# Reading an antibody interface with beta-microseminoprotein

The starting design is an antibody Fv that sits across several strands and the C-terminal end of beta-microseminoprotein from the olive baboon, Papio anubis.

Target sequence: SCSFMPNERFPGDSTRECTDLKGNKHPINSKWQTDNCEACTCYETEIICCTLIATPVGYDKNKCQRIFKKEECKYIVVEKKNPKKTCPIDQWIL

Starting design: VH: QVQLQESGPGLVKPSQTLSLTCSFSGFSLSTGGSGVGWIRQPSGKGLEWLAHIFYWANKFYNPSLKSRLTISKDTSKNQVSLKITSVTAADTAVYFCAHRDIGPQAFAYWGQGTLVTVSS VL: DIQMTQSTSSLSASVGDRVTITCRASQSVSRYLNWYQQKPGKAVKLLIYYASRLQSGVPSRFSGSGSGTDYTLTISSLQQEDFATYFCQQKYRLLLTFGQGTKLEIK

Modelled complex:
């Protein structure tokens, strides 16, 4: 999923950049990551932030569990009885 | 300027492994928000997504082809590779690599494609 | 799997015409739908993402609309360089799927 924020610039502003919600400046066409596992892109008229997380939904929910790995911004799906063993996944929601 | 170029063998015999390389510039797989995907188009037919890979080495495959596909990256060389095992005539197609831009979540920039023919 | 259907495989129009190309998904894709242009001998171009957002460098005569299962690409005043095949593509879930394409021929 993605969010779309206006890149509003003041009259006379000659810099070609975006300002994010924390006040950080980003050049046009640059990309950055947020603490919420999003990748953001600065465009002329907007900032687009999209999740880096693909959510597994196609797996055996009786034998397996989904675990979030924050440092890698991803889920893994492992056996409940043996968390070192991965499970097959055949569907993700983006 | 984002640019991608496919390279491949041109001709492959049935049952062999097809190896493709995507060389790119203008972006890096060492930062989030960028990925590379592979799409193919058989002659006179539609586009079929094969696989894509992102910065965190997250790999996704077309489930109907997953047992035959391997995608990998070499971040230092700005290259992504795709291997397809046990090829048949059904694998004859133009193969494209494309930059998957997480901002629009689309294949924003494509290579020109490379034709691979599987023939005896 | 989500099937994407472009019911018209070929369409003829004249320079200056308003052209609409349609795409239907077998289930809702929640506006996670992209449009691409393919010309012979050239790299595929992204035109529209998220149903209606215009990719950088794409002329403003291109626009997209739709929601749920039904989506359209519109060219408001057809130009000579718009002769191409147009594909829709959903990215709501994996497997990523494309429509079969609509070839636009200019009279």
């Amino acid at each position: 999923s993605c969010s779309f924020m206006p890149n509003e610039r003041f009259p006379g502003d000659s810099t070609r950049e975006c300002t994010d919600l924390k006040g950080n400046k980003h050049p046009i066409n640059s990309k950055w990551q947020t603490d919420n596992c999003e990748a953001c892109t600065c465009y002329e008229t907007e900032i687009i932030c999209c999740t880096l997380i693909a959510t597994p939904v196609g797996y055996d929910k009786n034998k397996c569990q989904r675990i979030f790995k924050k440092e890698e911004c991803k889920y893994i799906v492992v056996e409940k009885k043996n968390p070192k063993k991965t499970c097959p996944i055949d569907q993700w929601i983006l | 300027q984002v640019q991608l170029q496919e390279s491949g063998p041109g001709l492959v015999k049935p049952s062999q492994t097809l190896s493709l390389t995507c060389s790119f510039s203008g972006f890096s797989l060492s930062t989030g928000g960028s990925g590379v995907g592979w799409i193919r188009q058989p002659s006179g037919k539609g586009l079929e997504w094969l696989a894509h890979i992102f910065y965190w080495a997250n790999k996704f495959y077309n489930p109907s082809l997953k047992s035959r596909l391997t995608i990998s990256k070499d971040t230092s060389k700005n290259q992504v590779s795709l291997k397809i095992t046990s090829v048949t005539a059904a694998d004859t197609a133009v193969y494209f690599c494309a930059h998957r831009d997480i901002g629009p979540q689309a294949f924003a920039y494509w290579g020109q494609g490379t034709l691979v023919t599987v023939s005896s | 799997d989500i099937q994407m259907t472009q019911s018209t495989s070929s369409l003829s129009a004249s320079v200056g015409d308003r052209v609409t190309i349609t795409c239907r998904a077998s289930q809702s894709v929640s506006r996670y739908l992209n449009w691409y242009q393919q010309k012979p001998g050239k790299a595929v171009k992204l035109l529209i993402y998220y149903a209606s957002r215009l990719q950088s460098g794409v002329p403003s005569r291109f626009s997209g609309s739709g929601s749920g299962t039904d989506y359209t690409l519109t060219i408001s005043s057809l130009q000579q360089e718009d002769f191409a095949t147009y594909f829709c593509q959903q990215k709501y879930r994996l497997l990523l799927t494309f429509g079969q394409g609509t070839k636009l021929e200019i009279k």

Numbering runs sequentially along each chain. Heavy-chain Ile102 rests on target Ala39, Cys50 and Leu52, while heavy-chain Phe60 and light-chain Leu94 meet target Trp92. Salt bridges join heavy-chain Asp101 to target Lys31, and light-chain Arg53 to target Glu46.

All structures and outcomes here are computed predictions rather than measurements. Each mutant is built from, and compared with, the best design so far, called the template.

## Around the target's strands

Do heavy-chain Ile102Met and Gln105Phe reduce binding?

Prediction: Yes, greatly. The original residues both touch target Cys50, but the mutant finds no reliable pose. The longer methionine or bulkier phenylalanine may fit poorly there. The template stays.

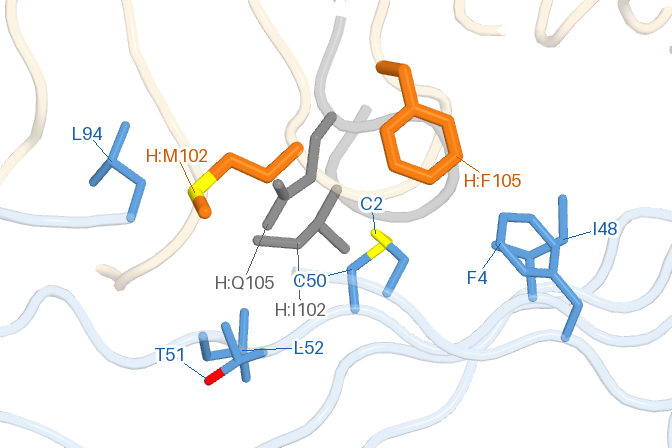
Heavy-chain Ile102Met and Gln105Phe near target Cys2, Cys50 and Leu52, with old side chains gray, new ones orange and target residues blue. Only one of the repeated predictions is pictured each time, with dashes for its possible hydrogen bonds; the description keeps to bonds found in a majority of the models.

Is the heavy-chain Gly32Glu mutant a stronger binder than the template, or a weaker one?

Prediction: Neither; it binds about equally. Glycine grazes target Gln33 and Ala39, whereas glutamate lies against Gln33 and Leu52. The cost of partly burying a charge may offset that packing. Glycine is kept.

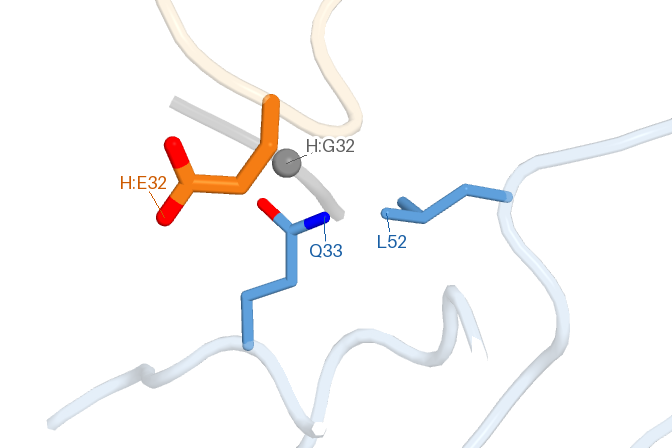
Heavy-chain Gly32Glu beside target Gln33 and Leu52.

With heavy-chain Asn58Glu and His99Asp plus light-chain Arg53Asn and Leu94Phe, does the binder become less sticky?

Prediction: Yes, far less sticky. No dependable pose emerges, and the mutant is dropped. Asparagine cannot preserve arginine's salt bridge to target Glu46, but the added acids or the larger ring near target Trp92 could also be responsible.

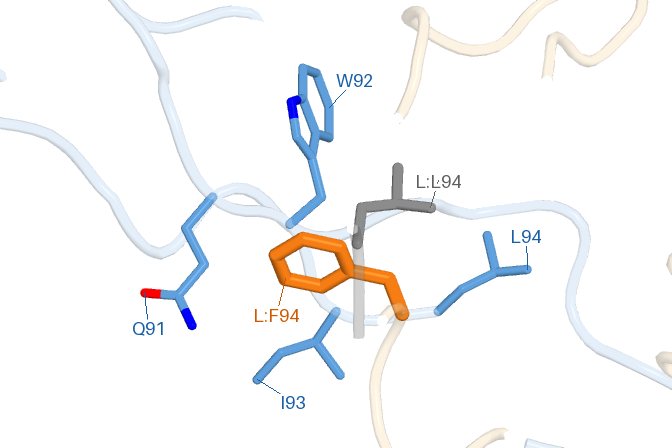
Light-chain Leu94Phe beside target Trp92, Ile93 and Leu94.

In your view, do heavy-chain Gly103Thr and light-chain Val29Ile make the binder stick better?

Prediction: No, binding stays roughly where it was. Where glycine makes only glancing contact, threonine meets target Cys40, Ile48, Cys49 and Cys50 and hydrogen-bonds to Thr41. Light-chain residue 29 stays off the target. Extra contacts need not bring extra predicted affinity, and the template stands.

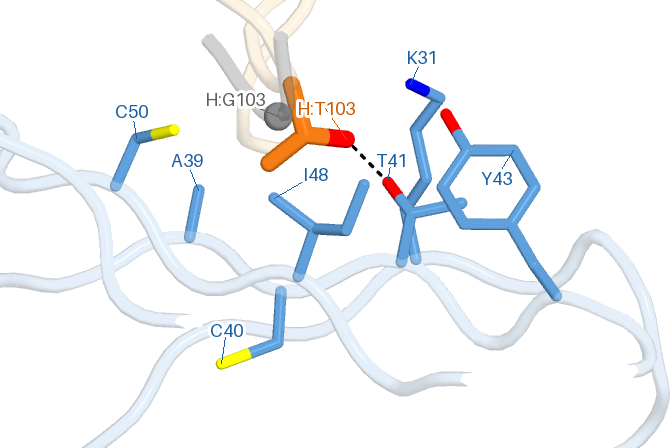
Heavy-chain Gly103Thr among target Thr41, Tyr43, Ile48 and Cys50.

Do heavy-chain Tyr55Phe, Arg100Trp and Gly103Thr, with light-chain Val29Ile, reduce binding?

Prediction: No, they increase it, and this mutant becomes the template. The threonine packs much as before, hydrogen-bonding to target Lys31 and Thr41. Since the previous pair is neutral, the gain seems to need at least one of the two additions. Contacts do not explain why: heavy-chain Phe55 only brushes target Gln33, and heavy-chain Trp100 has no lasting target contact.

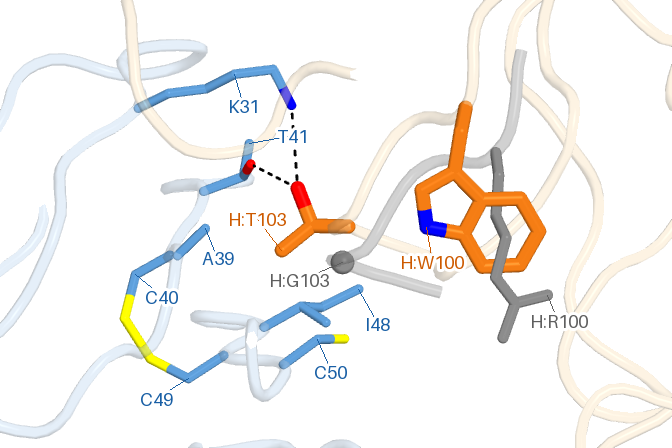
Heavy-chain Gly103Thr and Arg100Trp, with target Lys31, Thr41 and Ile48.

## Target Lys31, Leu52 and the C-terminal end

Do heavy-chain Thr31Trp and light-chain Leu94Gly give a stronger binder or a weaker one?

Prediction: A stronger binder, and both are carried forward. Threonine hardly reaches the target, whereas tryptophan's broad ring covers target Lys31 and Ala39. Glycine gives up leucine's packing and backbone hydrogen bond with target Trp92. The pose shifts, bringing heavy-chain Phe54 and Phe60 onto target Leu94 and heavy-chain Lys66 to the backbone of target Asp90. Either substitution, or both, could drive the gain.

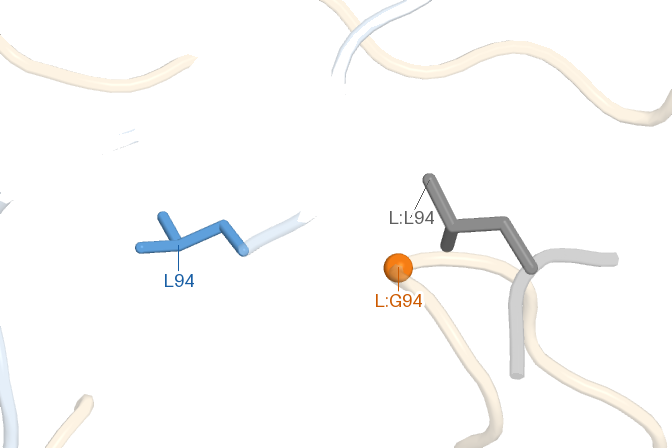
Light-chain Leu94Gly near target Leu94, with the old binder overlaid on the new pose.

With heavy-chain Asp101Trp and light-chain Arg53Ile, does the binder become less sticky?

Prediction: Yes, much less, so neither is kept. Tryptophan still touches target Lys31 and isoleucine still touches target Phe4, but the salt bridges to Lys31 and Glu46 are gone. Nonpolar contact appears a poor replacement for charge pairing here.

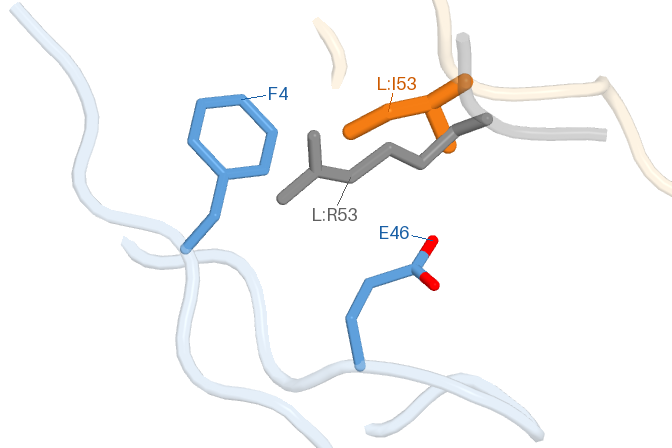
Light-chain Arg53Ile beside target Phe4 and Glu46.

Would you expect heavy-chain Trp31Thr and Ile102Ser to make the binder stick better?

Prediction: No, they make binding far worse. Threonine loses the ring's hold on target Lys31 and Ala39, and small, polar serine only skims target Leu52, where isoleucine packs. Lost nonpolar surface is a likely cause. The template stays.

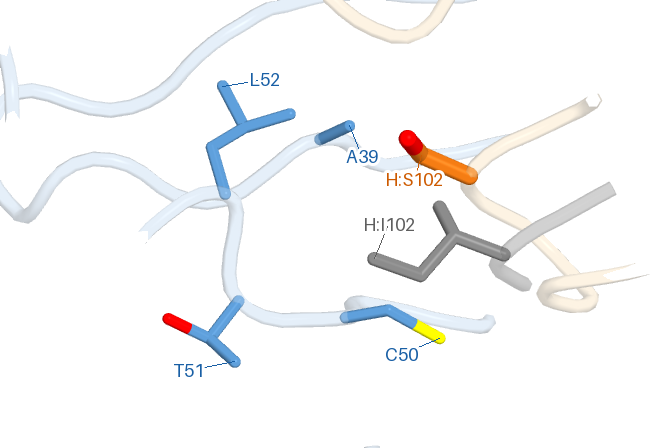
Heavy-chain Ile102Ser near target Ala39, Cys50 and Leu52.

Do heavy-chain Gly32Pro and Ala106Gly reduce binding?

Prediction: Yes, they reduce it, and both are discarded. Proline gains packing against target Leu52, while heavy-chain residue 106 remains out of contact. Elsewhere, heavy-chain Phe60 leaves target Trp92 and heavy-chain Thr103 loses some packing. Changed loop flexibility may be responsible.

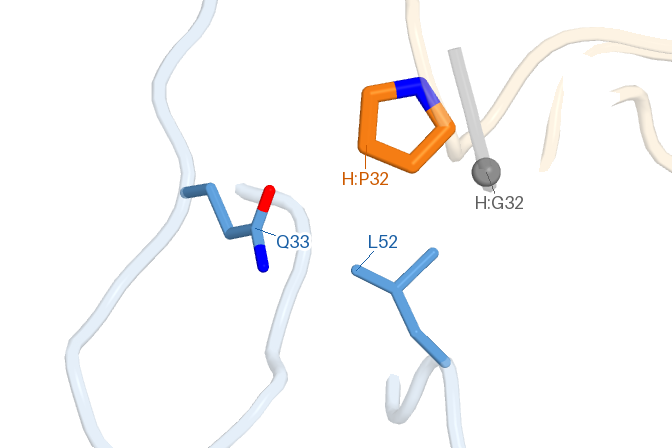
Heavy-chain Gly32Pro beside target Gln33 and Leu52.

Which describes the mutant with heavy-chain Trp31Thr, Asp101Leu and Pro104Val plus light-chain Arg93Ser: stronger than the template, or weaker?

Prediction: Far weaker, and it is set aside. It lacks both the ring and the negative charge that engage target Lys31, a plausible cause, though it yields no trustworthy pose to inspect.

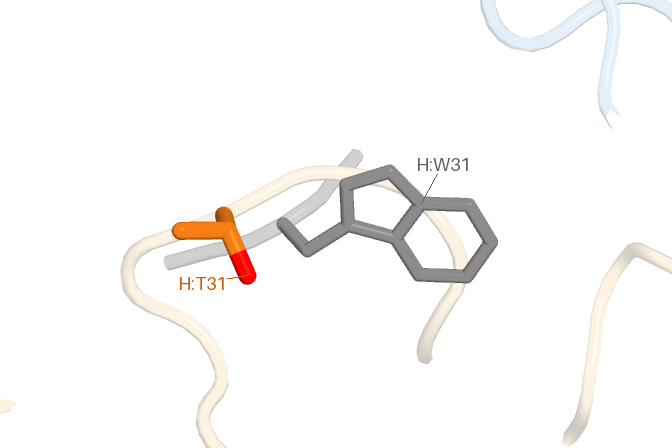
Heavy-chain Trp31Thr, with the old binder overlaid on the new pose.

## The aromatic residues of CDR-H2 and CDR-L2

With heavy-chain Phe60Met and Ile102Val, does the binder become less sticky?

Prediction: Yes, less sticky, so the template stays. Valine still packs, reaching target Ala39, Cys50 and Leu52, but methionine loses phenylalanine's contacts with target Trp92 and Leu94. The missing ring may matter, although neither substitution is tested alone.

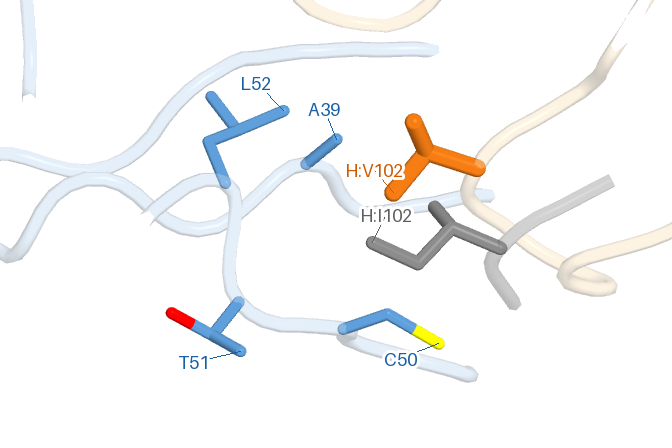
Heavy-chain Ile102Val near target Ala39, Cys50 and Leu52.

In your view, does heavy-chain Trp56Leu make the binder stick better?

Prediction: Yes, it improves binding and joins the template. Tryptophan only grazes target Glu72 and Cys73, and leucine makes no persistent contact. However, heavy-chain Trp31 now lies against target Trp32 and hydrogen-bonds to its backbone, while the heavy-chain Gly32 backbone bonds to target Gln33. Removing bulk seems to let the neighboring loop settle.

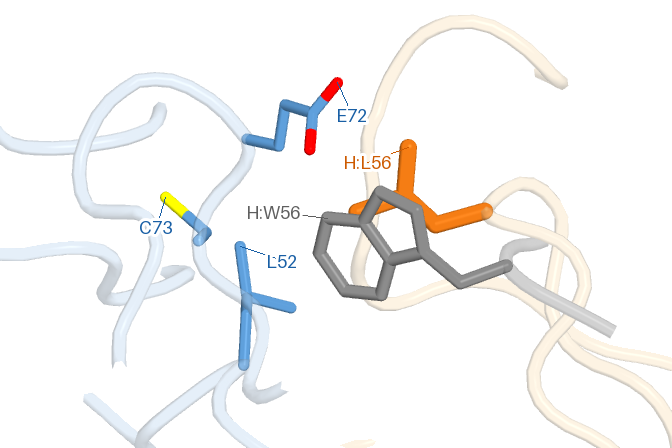
Heavy-chain Trp56Leu, with target Leu52, Glu72 and Cys73.

Does light-chain Tyr50Val reduce binding?

Prediction: No, binding holds. Tyrosine touches target Phe4 and Ile48, while valine keeps only Phe4. A smaller hydrophobic side chain appears sufficient but offers no advantage, so tyrosine remains.

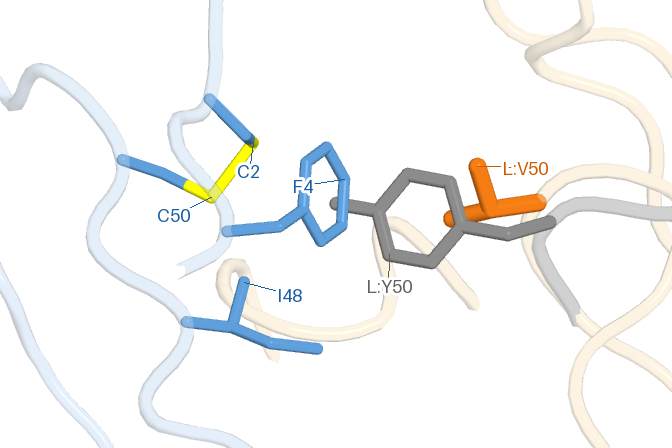
Light-chain Tyr50Val near target Phe4 and Ile48.

## CDR-H1 and CDR-L3

Do heavy-chain Trp31Gln and light-chain Arg93Trp give a stronger binder or a weaker one?

Prediction: A weaker one, which is not kept. The light-chain tryptophan touches target Ile93, as arginine does. Glutamine, however, retains none of the heavy-chain ring's contacts with target Lys31, Trp32 and Ala39, which may explain the decline.

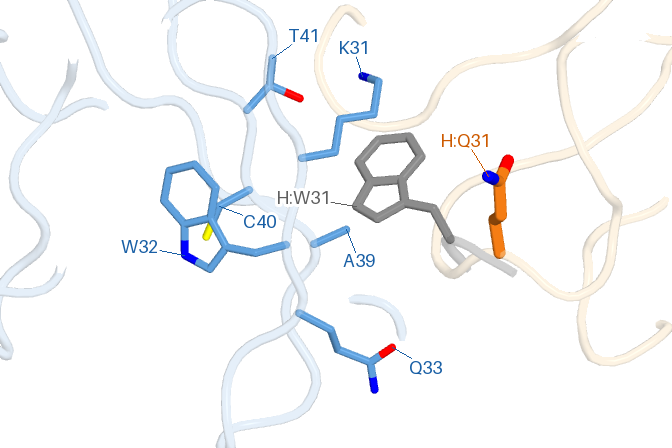
Heavy-chain Trp31Gln near target Lys31, Trp32 and Ala39.

With heavy-chain Trp31Thr, Gly32Ser and Ile102Asn plus light-chain Arg93Asp, does the binder become less sticky?

Prediction: Yes, far less, and the template stays. Serine hydrogen-bonds to target Gln33, and asparagine to the backbone of target Cys50 and Thr51. Yet the tryptophan contacts vanish, and aspartate scarcely reaches target Ile93. New hydrogen bonds must compete with water and apparently cannot repay the lost packing.

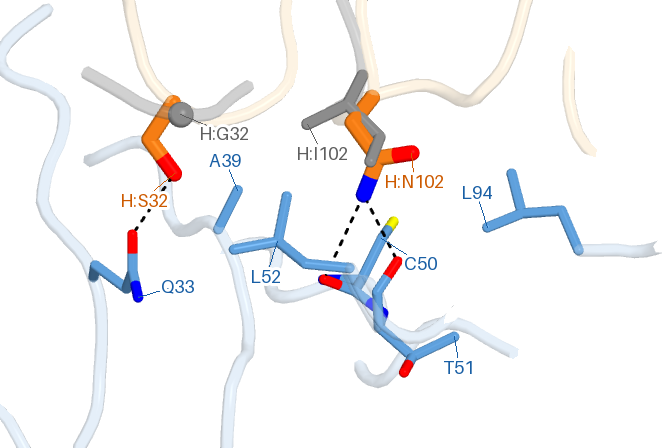
Heavy-chain Ile102Asn and Gly32Ser, with target Gln33, Cys50, Thr51 and Leu52.

Would you expect heavy-chain Gly32Leu and light-chain Gly94Met to make the binder stick better?

Prediction: No, they make binding worse, and both glycines stay. Leucine keeps the backbone bond to target Gln33 and adds packing there and on Leu52; methionine only brushes target Trp92 and Leu94. Meanwhile, heavy-chain Phe54, Phe60 and Lys66 lose contacts with the target's C-terminal end, suggesting that added bulk disturbs the pose.

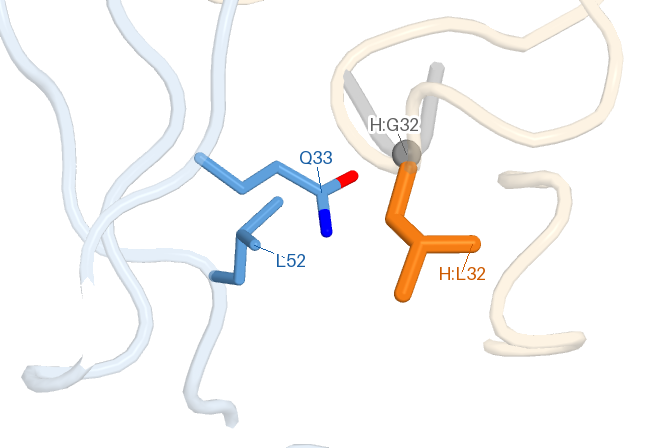
Heavy-chain Gly32Leu beside target Gln33 and Leu52.

## The whole interface

The best design carries heavy-chain Thr31Trp, Tyr55Phe, Trp56Leu, Arg100Trp and Gly103Thr, with light-chain Val29Ile and Leu94Gly. It is predicted to bind far better than the starting design, through a confidently modelled interface.

Final design: VH: QVQLQESGPGLVKPSQTLSLTCSFSGFSLSWGGSGVGWIRQPSGKGLEWLAHIFFLANKFYNPSLKSRLTISKDTSKNQVSLKITSVTAADTAVYFCAHWDITPQAFAYWGQGTLVTVSS VL: DIQMTQSTSSLSASVGDRVTITCRASQSISRYLNWYQQKPGKAVKLLIYYASRLQSGVPSRFSGSGSGTDYTLTISSLQQEDFATYFCQQKYRGLLTFGQGTKLEIK

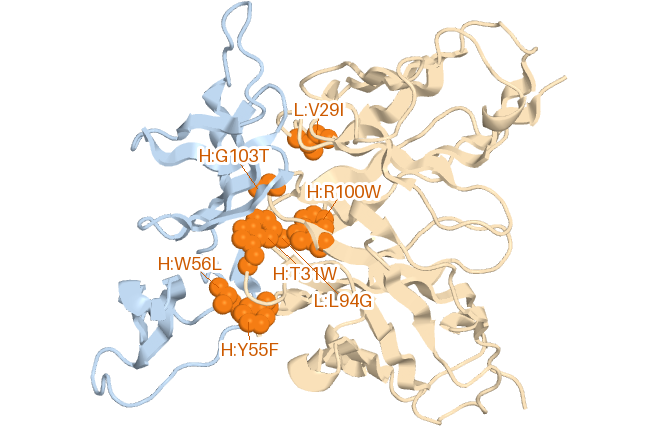
The final complex, with the target pale blue, the binder pale orange and side chains that differ from the start as orange spheres.

Along the target's strands, the predictions favor a broad aromatic ring at heavy-chain 31, over target Lys31, Trp32 and Ala39, and a branched hydrophobic isoleucine at heavy-chain 102, against target Cys50. Threonine at heavy-chain 103 fits by packing and hydrogen bonding, though its own benefit is unproven. The favored designs also keep opposite charges paired: heavy-chain Asp101 with target Lys31, and light-chain Arg53 with target Glu46.

At the C-terminal end, they favor heavy-chain Phe54 and Phe60 around target Trp92 and Leu94, with glycine at light-chain 94. Leucine is preferred to tryptophan at heavy-chain 56, and light-chain 50 accepts tyrosine or valine.

The predictions argue against removing the salt bridges or trading hydrophobic anchors for small polar residues, although that evidence comes from combined substitutions. No mutant that enlarges heavy-chain Gly32 improves predicted binding, so weigh each new contact against what the rest of the interface gives up.